# Editing an antibody against a bacterial carrier domain-containing protein

The target, a bacterial carrier domain-containing protein: MRILEELEKVLLAEIAVGLGKTSLEPDEDLLEQGIIDSLGLMKLIAFMEKTFDIKIIDEEIIPENFQCLNSMVKLVEQQMQNQAV

The starting antibody Fv, numbered sequentially along each chain: VH: EVQLQESGPSLVKPSQTLSLTCSVTGDSITSGIWSWIRKFPGNKLEYMGYIFLGEIARYHPSLKSRISITRDTSKNQYYLQLNSVTTEDTATYYCARGRGRYWGQGTSVTVSS VL: DIVLTQSPATLSVTPGDSVSLSCRASQSIDRRLHWYQQKSHESPRLLIKYASTLESGIPSRFSGSGSGTDFTLSINSVETEDFGMYFCQQSKRFPYTFGGGTKLEIK

The predicted pose of the binder on its target:
Amino acid sequence: MRILEELEKVLLAEIAVGLGKTSLEPDEDLLEQGIIDSLGLMKLIAFMEKTFDIKIIDEEIIPENFQCLNSMVKLVEQQMQNQAV
Amino acid sequence: EVQLQESGPSLVKPSQTLSLTCSVTGDSITSGIWSWIRKFPGNKLEYMGYIFLGEIARYHPSLKSRISITRDTSKNQYYLQLNSVTTEDTATYYCARGRGRYWGQGTSVTVSS
Amino acid sequence: DIVLTQSPATLSVTPGDSVSLSCRASQSIDRRLHWYQQKSHESPRLLIKYASTLESGIPSRFSGSGSGTDFTLSINSVETEDFGMYFCQQSKRFPYTFGGGTKLEIK
């Protein structure tokens, strides 16, 4: 399972509807563009938790973790690693 | 086009509460990061805090005991409240989108007897 | 807190000169360093984001470089409209912090 590809798909299909893009640059700042609102973040977290079998706690809901695709990938990887043992 | 405008008093007495409003047009405050930043005499900038996605506020540790950032989504406004001010809080206060991508015009606040 | 140290504090130049402004971070901030210009009686304006990416609408005579702890803003052939204050800001770790500024002034 490629984390980056799964996150890009959900962002383009369900959260950033109407952007007219078929891909996102991994370091592109999604928060400065205003792409993610509170509803979009809730959808994204639910997708992450279900798809990768992880839990995202409130302390992890900070801008640094959702800035771009790469930041989200790191968050998912860290939670998968921390919760696998 | 995103526009931000600060409003509030220009003079506040020591020990009182400073209350400022940021009025936003061209974007929803429920998306992204919305900041309060101040510039002291002598050109020192301080990032005071933010509200993230219109829900989650975070504050500079030095201000945490006396700062509050809130919002009213129906007015597309967010607010700064700074309690127990001293003359050290004299500054120009800016609201900003993101961590400083777009800035309001700034409002000069003097704390004096 | 991550401290950003800007140097020099003041840089006096003649229009047409090329200049470099320095910002040094107390610990690595990767490329999460942004440059702002503030002219007298104006709000700050974003020039460079993420160390080297030019903000839309900013003249190409501005450029940024660096990563980790050492960063440079370069202005190729300074114009009269470029005089004012320049600040760097880091966005790697909250609280986000600014440098002390460099004043670019006419010689």

Every structure, gain, loss and tie described here is computed rather than measured.

## Step 1

Is heavy-chain Y50R + L53Q + R99D harmful or helpful? Very harmful, the prediction says. In the starting design, our incumbent, Y50 rests on target P63, L53 lies against target D37, S38 and L41, and R99 hydrogen-bonds to target Q67. The variant cannot be placed reliably. Making two packing residues more polar may be costly, but no single edit can be blamed.

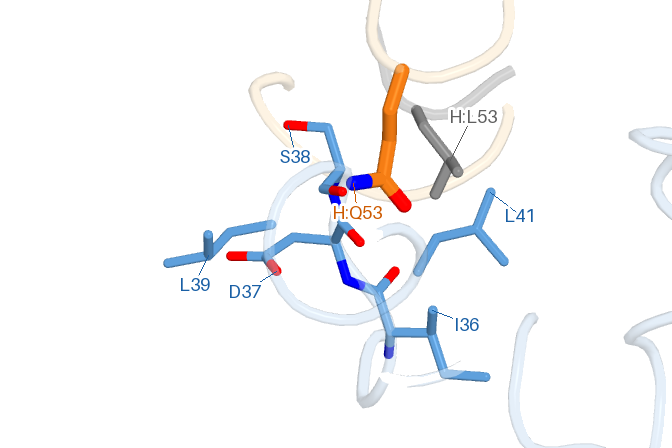
Heavy-chain L53Q, overlaid on the incumbent's pose, with the old side chain gray, the new one orange, and target I36, D37, S38, L39 and L41 blue. Here and below, any dashes link polar atoms that lie close in one sampled model; the text goes by what most predictions agree on, which may be fewer bonds.

## Step 2

Does heavy-chain R58L + light-chain K92M strengthen, weaken or preserve binding? Weakens it, by this estimate. Heavy-chain R58 forms a salt bridge with target E64, which light-chain K92 only grazes. Removing both positive charges plausibly leaves that acid less well paired, though the variant's pose is uncertain.

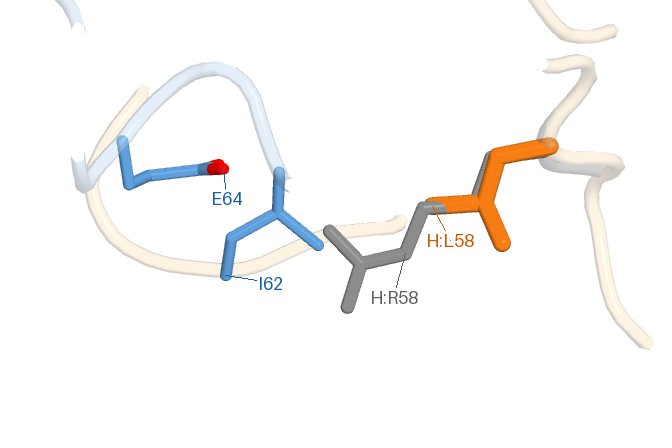
Heavy-chain R58L beside target I62 and E64.

## Step 3

Good or bad for binding: heavy-chain R99Q + light-chain R32A? Good, as modelled, and both edits enter the incumbent. Glutamine's neutral amide keeps the hydrogen bond to target Q67, while alanine gives up one to target S71.

Elsewhere, light-chain K49 gains a salt bridge to target E32, although light-chain E55 brings a like charge close, and light-chain F94 gains a backbone hydrogen bond to target E64. Either edit could be responsible.

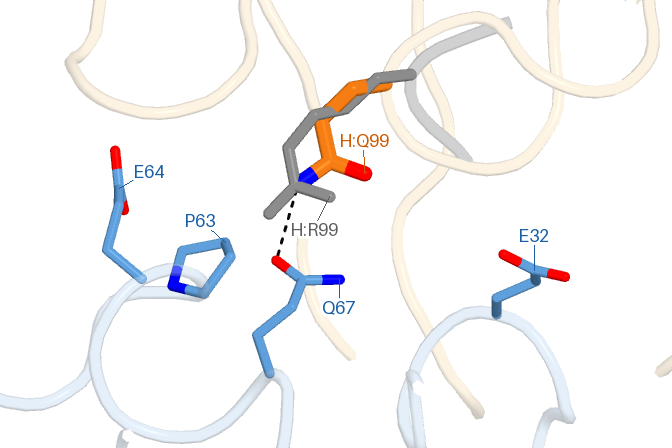
Heavy-chain R99Q with target E32, P63, E64 and Q67.

## Step 4

Would heavy-chain R58L alone bind better or worse than the incumbent? Worse; predicted binding drops. The salt bridge to target E64 disappears, and leucine finds no lasting contact in its place. With the edit isolated, the lost charge pair is the likely cause.

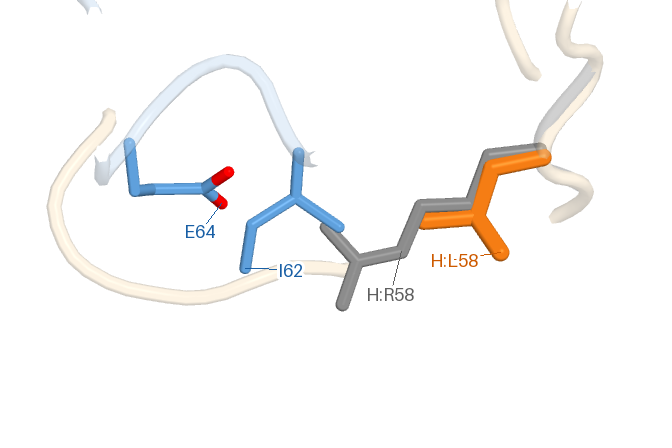
Heavy-chain R58L near target I62 and E64.

## Step 5

Is heavy-chain I33N + Y50L + F52V harmful or helpful? Severely harmful, by the calculation. All three original residues touch target P63; I33 and F52 also meet target L31, and F52 reaches target I61 and I62. No dependable pose emerges afterward, suggesting that this hydrophobic patch needs more nonpolar surface than the replacements together supply.

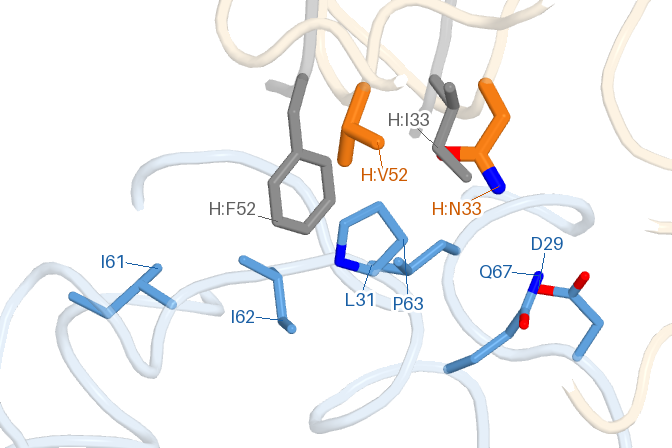
Heavy-chain F52V + I33N with target D29, L31, I61, I62, P63 and Q67.

## Step 6

Would you expect heavy-chain L53D + light-chain K49N + Y50V to strengthen, weaken or preserve binding? It weakens it greatly, by this estimate. In the incumbent, heavy-chain L53 covers target D37, S38 and L41, light-chain K49 pairs with target E32, and light-chain Y50 hydrogen-bonds to target D29. The new pose is unresolved, but aspartate could repel target D37, and the other edits remove a charge and a hydroxyl that suit acids.

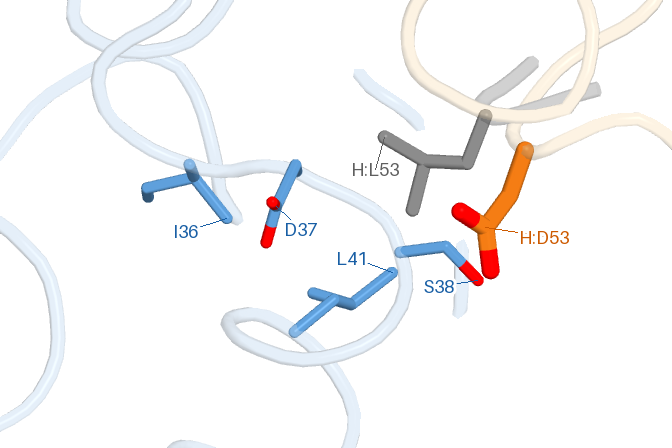
Heavy-chain L53D with target I36, D37, S38 and L41.

## Step 7

Good or bad for binding: light-chain D30E? Neither, as predicted, so the incumbent stays. Aspartate has no stable partner, whereas the longer glutamate forms a salt bridge with target K74. Perhaps the cost of ordering and desolvating the pair cancels its benefit.

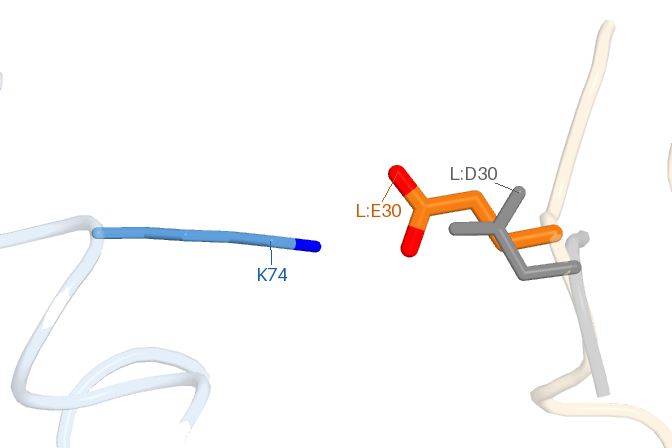
Light-chain D30E beside target K74.

## Step 8

Suppose you order heavy-chain R101Q + light-chain R93K: does it bind better or worse? Worse; computed binding falls. Glutamine still lies against target E32, but a hydrogen bond replaces arginine's salt bridge. Light-chain position 93 skims target E64 either way. Packing against target L31 and D29 also thins, and light-chain F94 loses its backbone bond. The missing charge is a plausible but unisolated cause.

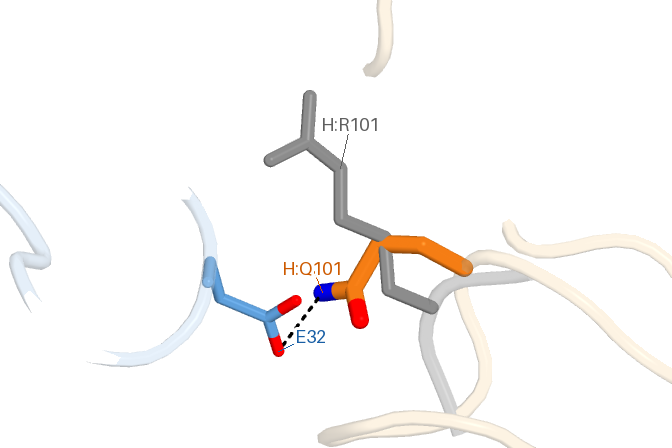
Heavy-chain R101Q beside target E32.

## Step 9

Is heavy-chain S31R + I33V + A57P harmful or helpful? Helpful in the model, and all three are carried forward. R31 retains serine's packing against target G34 and D37 and adds a hydrogen bond to the G34 backbone. The smaller V33 keeps target P63 but releases L31, and position 57 stays off the target.

The gain comes despite heavy-chain R101 and light-chain K49 losing their salt bridges to target E32. Arginine's reach or proline's stiffening of the loop might explain it.

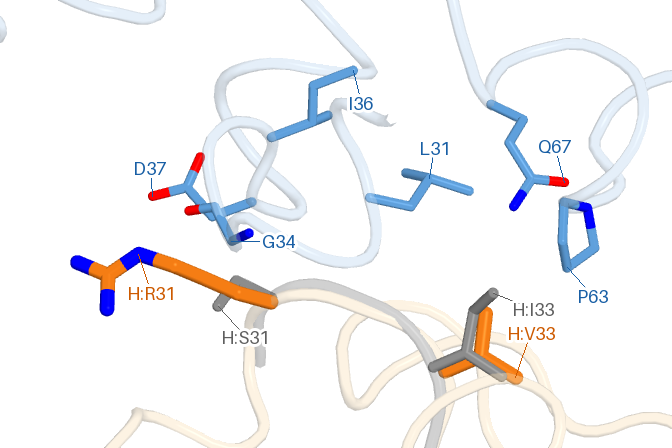
Heavy-chain S31R + I33V with target L31, G34, I36, D37, P63 and Q67.

## Step 10

Does heavy-chain E55R + light-chain D30E + A32Q strengthen, weaken or preserve binding? Preserves it, by this estimate, and none is kept. Heavy-chain position 55 still only brushes target S38, and light-chain position 32 remains unengaged. Light-chain E30 gains a salt bridge to target K74, while heavy-chain T30 loses its backbone bond to target S38.

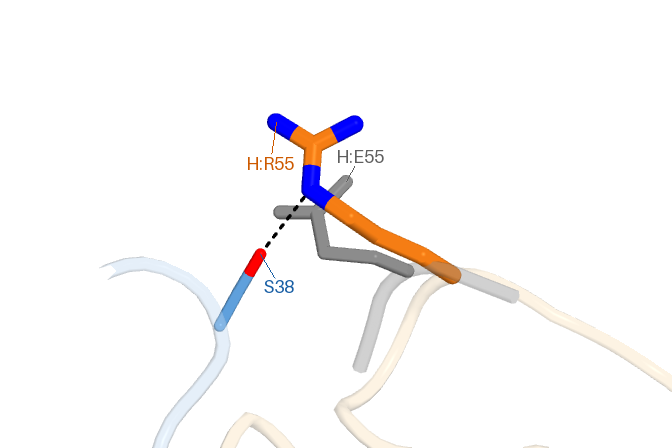
Heavy-chain E55R beside target S38.

## Step 11

Good or bad for binding: heavy-chain T30E + light-chain F94K? Bad, according to the prediction. Heavy-chain E30 loses the backbone bond to target S38 and puts an acid near target D37. Light-chain K94 leans on target I62, where phenylalanine grazed E64. Heavy-chain R97 trades its bond to the target E32 backbone for a salt bridge, and heavy-chain R58 gains bonds to target D58 and I61, apparently without compensating.

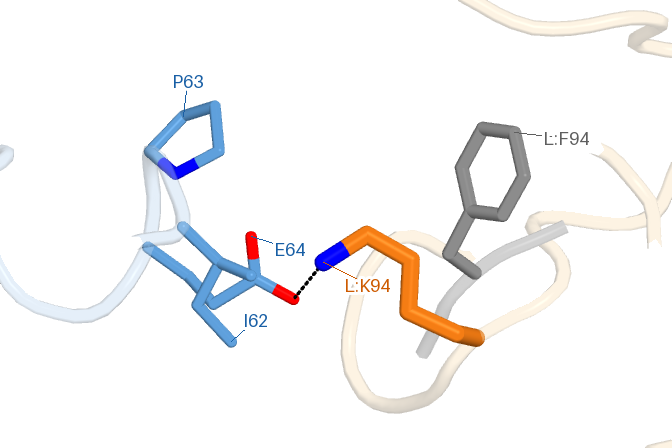
Light-chain F94K with target I62, P63 and E64.

## Step 12

Would heavy-chain T30K + light-chain Y50S bind better or worse than the incumbent? Neither; predicted binding is about the same, and the incumbent stands. Heavy-chain T30's backbone bond to target S38 goes, as does the bond that light-chain Y50 now makes to target Q67. Neither seems essential here.

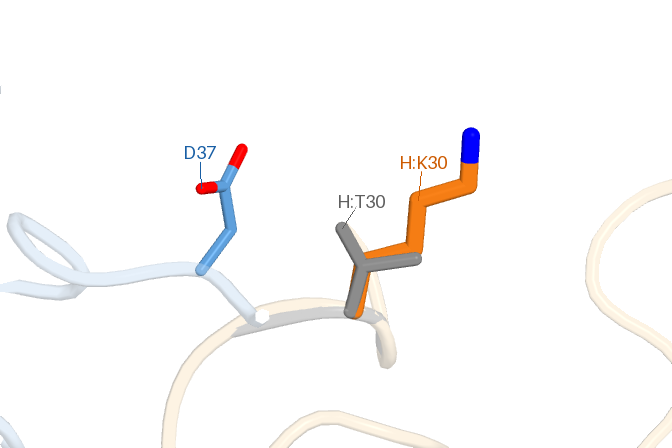
Heavy-chain T30K beside target D37.

## Step 13

Is heavy-chain Y50R + light-chain Y50I + S91R harmful or helpful? Harmful, as computed. Heavy-chain R50 still meets target P63, though probably less snugly than an aromatic ring. Light-chain I50 cannot hydrogen-bond to target Q67, and light-chain R91 loses serine's faint touch on target E64. New contacts from heavy-chain R97 and Q99 to target E32 do not rescue the combination.

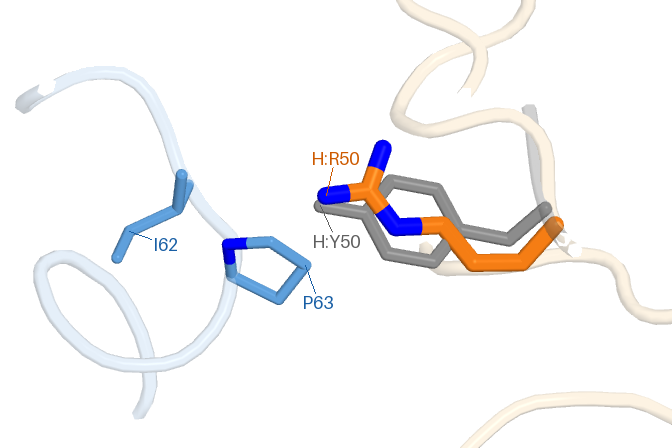
Heavy-chain Y50R with target I62 and P63.

## Step 14

What is your estimate for heavy-chain F52Y + R97F + light-chain F94M: stronger, weaker or unchanged binding? Far weaker, the model says. Heavy-chain Y52 loses target I61, F97 cannot replace arginine's bonds to the backbone of target L31 and E32, and light-chain M94 drifts from target E64. Heavy-chain R58 and R101 gain polar contacts, but unpaired backbone groups or a hydroxyl in the hydrophobic patch may outweigh them.

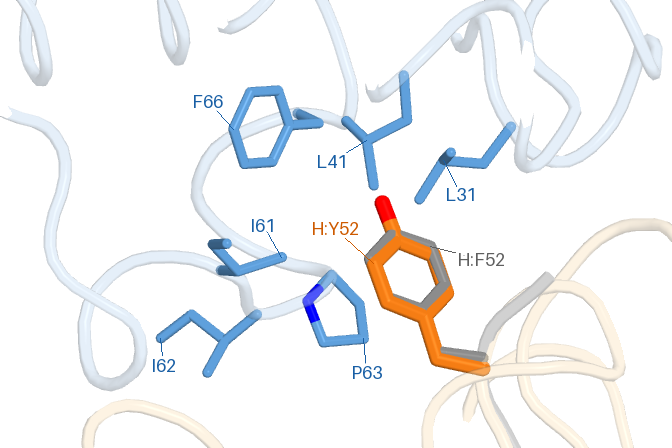
Heavy-chain F52Y with target L31, L41, I61, I62, P63 and F66.

## Step 15

Good or bad for binding: light-chain S91D? Good, by prediction, and it joins the incumbent. Both side chains scarcely reach target E64, so direct contact does not explain the gain. The effect may be indirect: heavy-chain R101 gains salt bridges to target D29 and E32, and heavy-chain Q99 regains its bond to target Q67, although heavy-chain T30 loses its backbone bond.

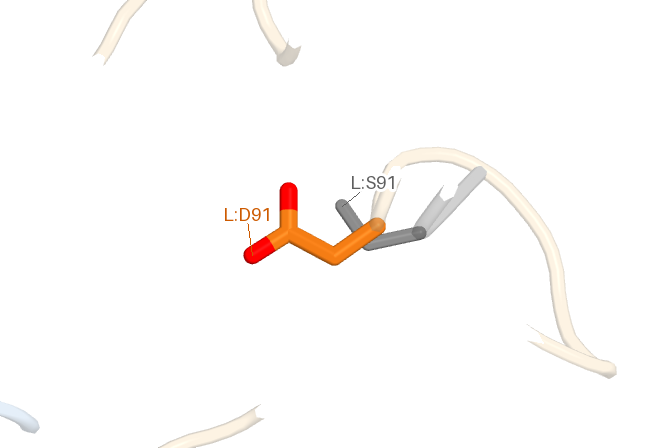
Light-chain S91D, with no target residue near enough to draw.

## Step 16

If you order heavy-chain E55H, should it bind better or worse? Worse; expected binding drops. Histidine turns a glancing contact with target S38 into a hydrogen bond, and the heavy-chain L53 backbone also bonds there. However, heavy-chain I56 comes off target I61, and that nonpolar packing may be worth more.

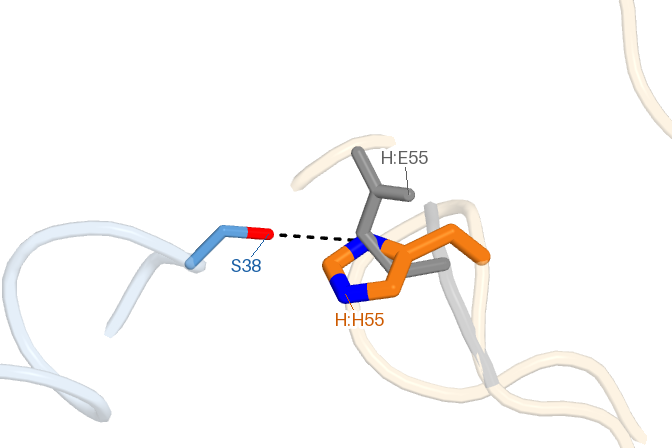
Heavy-chain E55H beside target S38.

## Step 17

Is heavy-chain G98S + light-chain D30E + R31N harmful or helpful? Neither, as modelled, so the incumbent remains. Serine adds only a marginal contact with target E32, and neither light-chain position engages the target before or after.

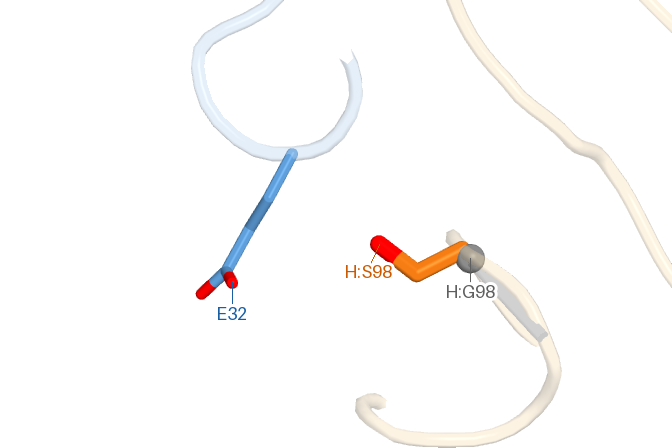
Heavy-chain G98S beside target E32.

## What this target wants

The best design comes from step 15 and is predicted to bind far better than the start. It carries heavy-chain S31R + I33V + A57P + R99Q and light-chain R32A + S91D.

Its sequence: VH: EVQLQESGPSLVKPSQTLSLTCSVTGDSITRGVWSWIRKFPGNKLEYMGYIFLGEIPRYHPSLKSRISITRDTSKNQYYLQLNSVTTEDTATYYCARGQGRYWGQGTSVTVSS VL: DIVLTQSPATLSVTPGDSVSLSCRASQSIDRALHWYQQKSHESPRLLIKYASTLESGIPSRFSGSGSGTDFTLSINSVETEDFGMYFCQQDKRFPYTFGGGTKLEIK

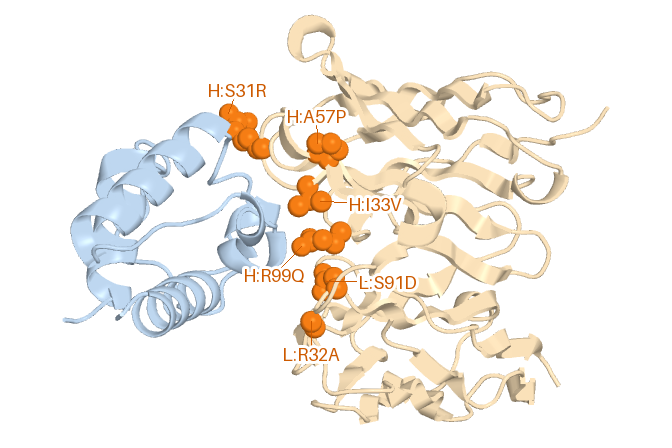
The final complex, with the target pale blue, the binder pale orange and the changed side chains as orange spheres.

The predictions favor nonpolar cover for target L31 and I61 to P63: aromatic heavy-chain Y50 and F52, flanked by aliphatic V33 and I56. Heavy-chain L53 and R31 pack around target D37.

Around this core, they favor positive charges and hydrogen-bond donors facing the target's acids. Heavy-chain R58 and light-chain Y96 meet target E64, heavy-chain R101 pairs with target D29 and E32, and heavy-chain R97 holds the target E32 backbone. Light-chain Y50 bonds to target D29 but appears more replaceable. Neutral glutamine at heavy-chain 99 suffices for target Q67, and aspartate at light-chain 91 seems to help indirectly.

They disfavor leucine at heavy-chain 58 and histidine at heavy-chain 55. Combined edits also caution against shrinking the aromatic core, making its packing residues polar, or replacing heavy-chain R97 or R101. An extra polar bond at the rim is not enough to improve predicted binding.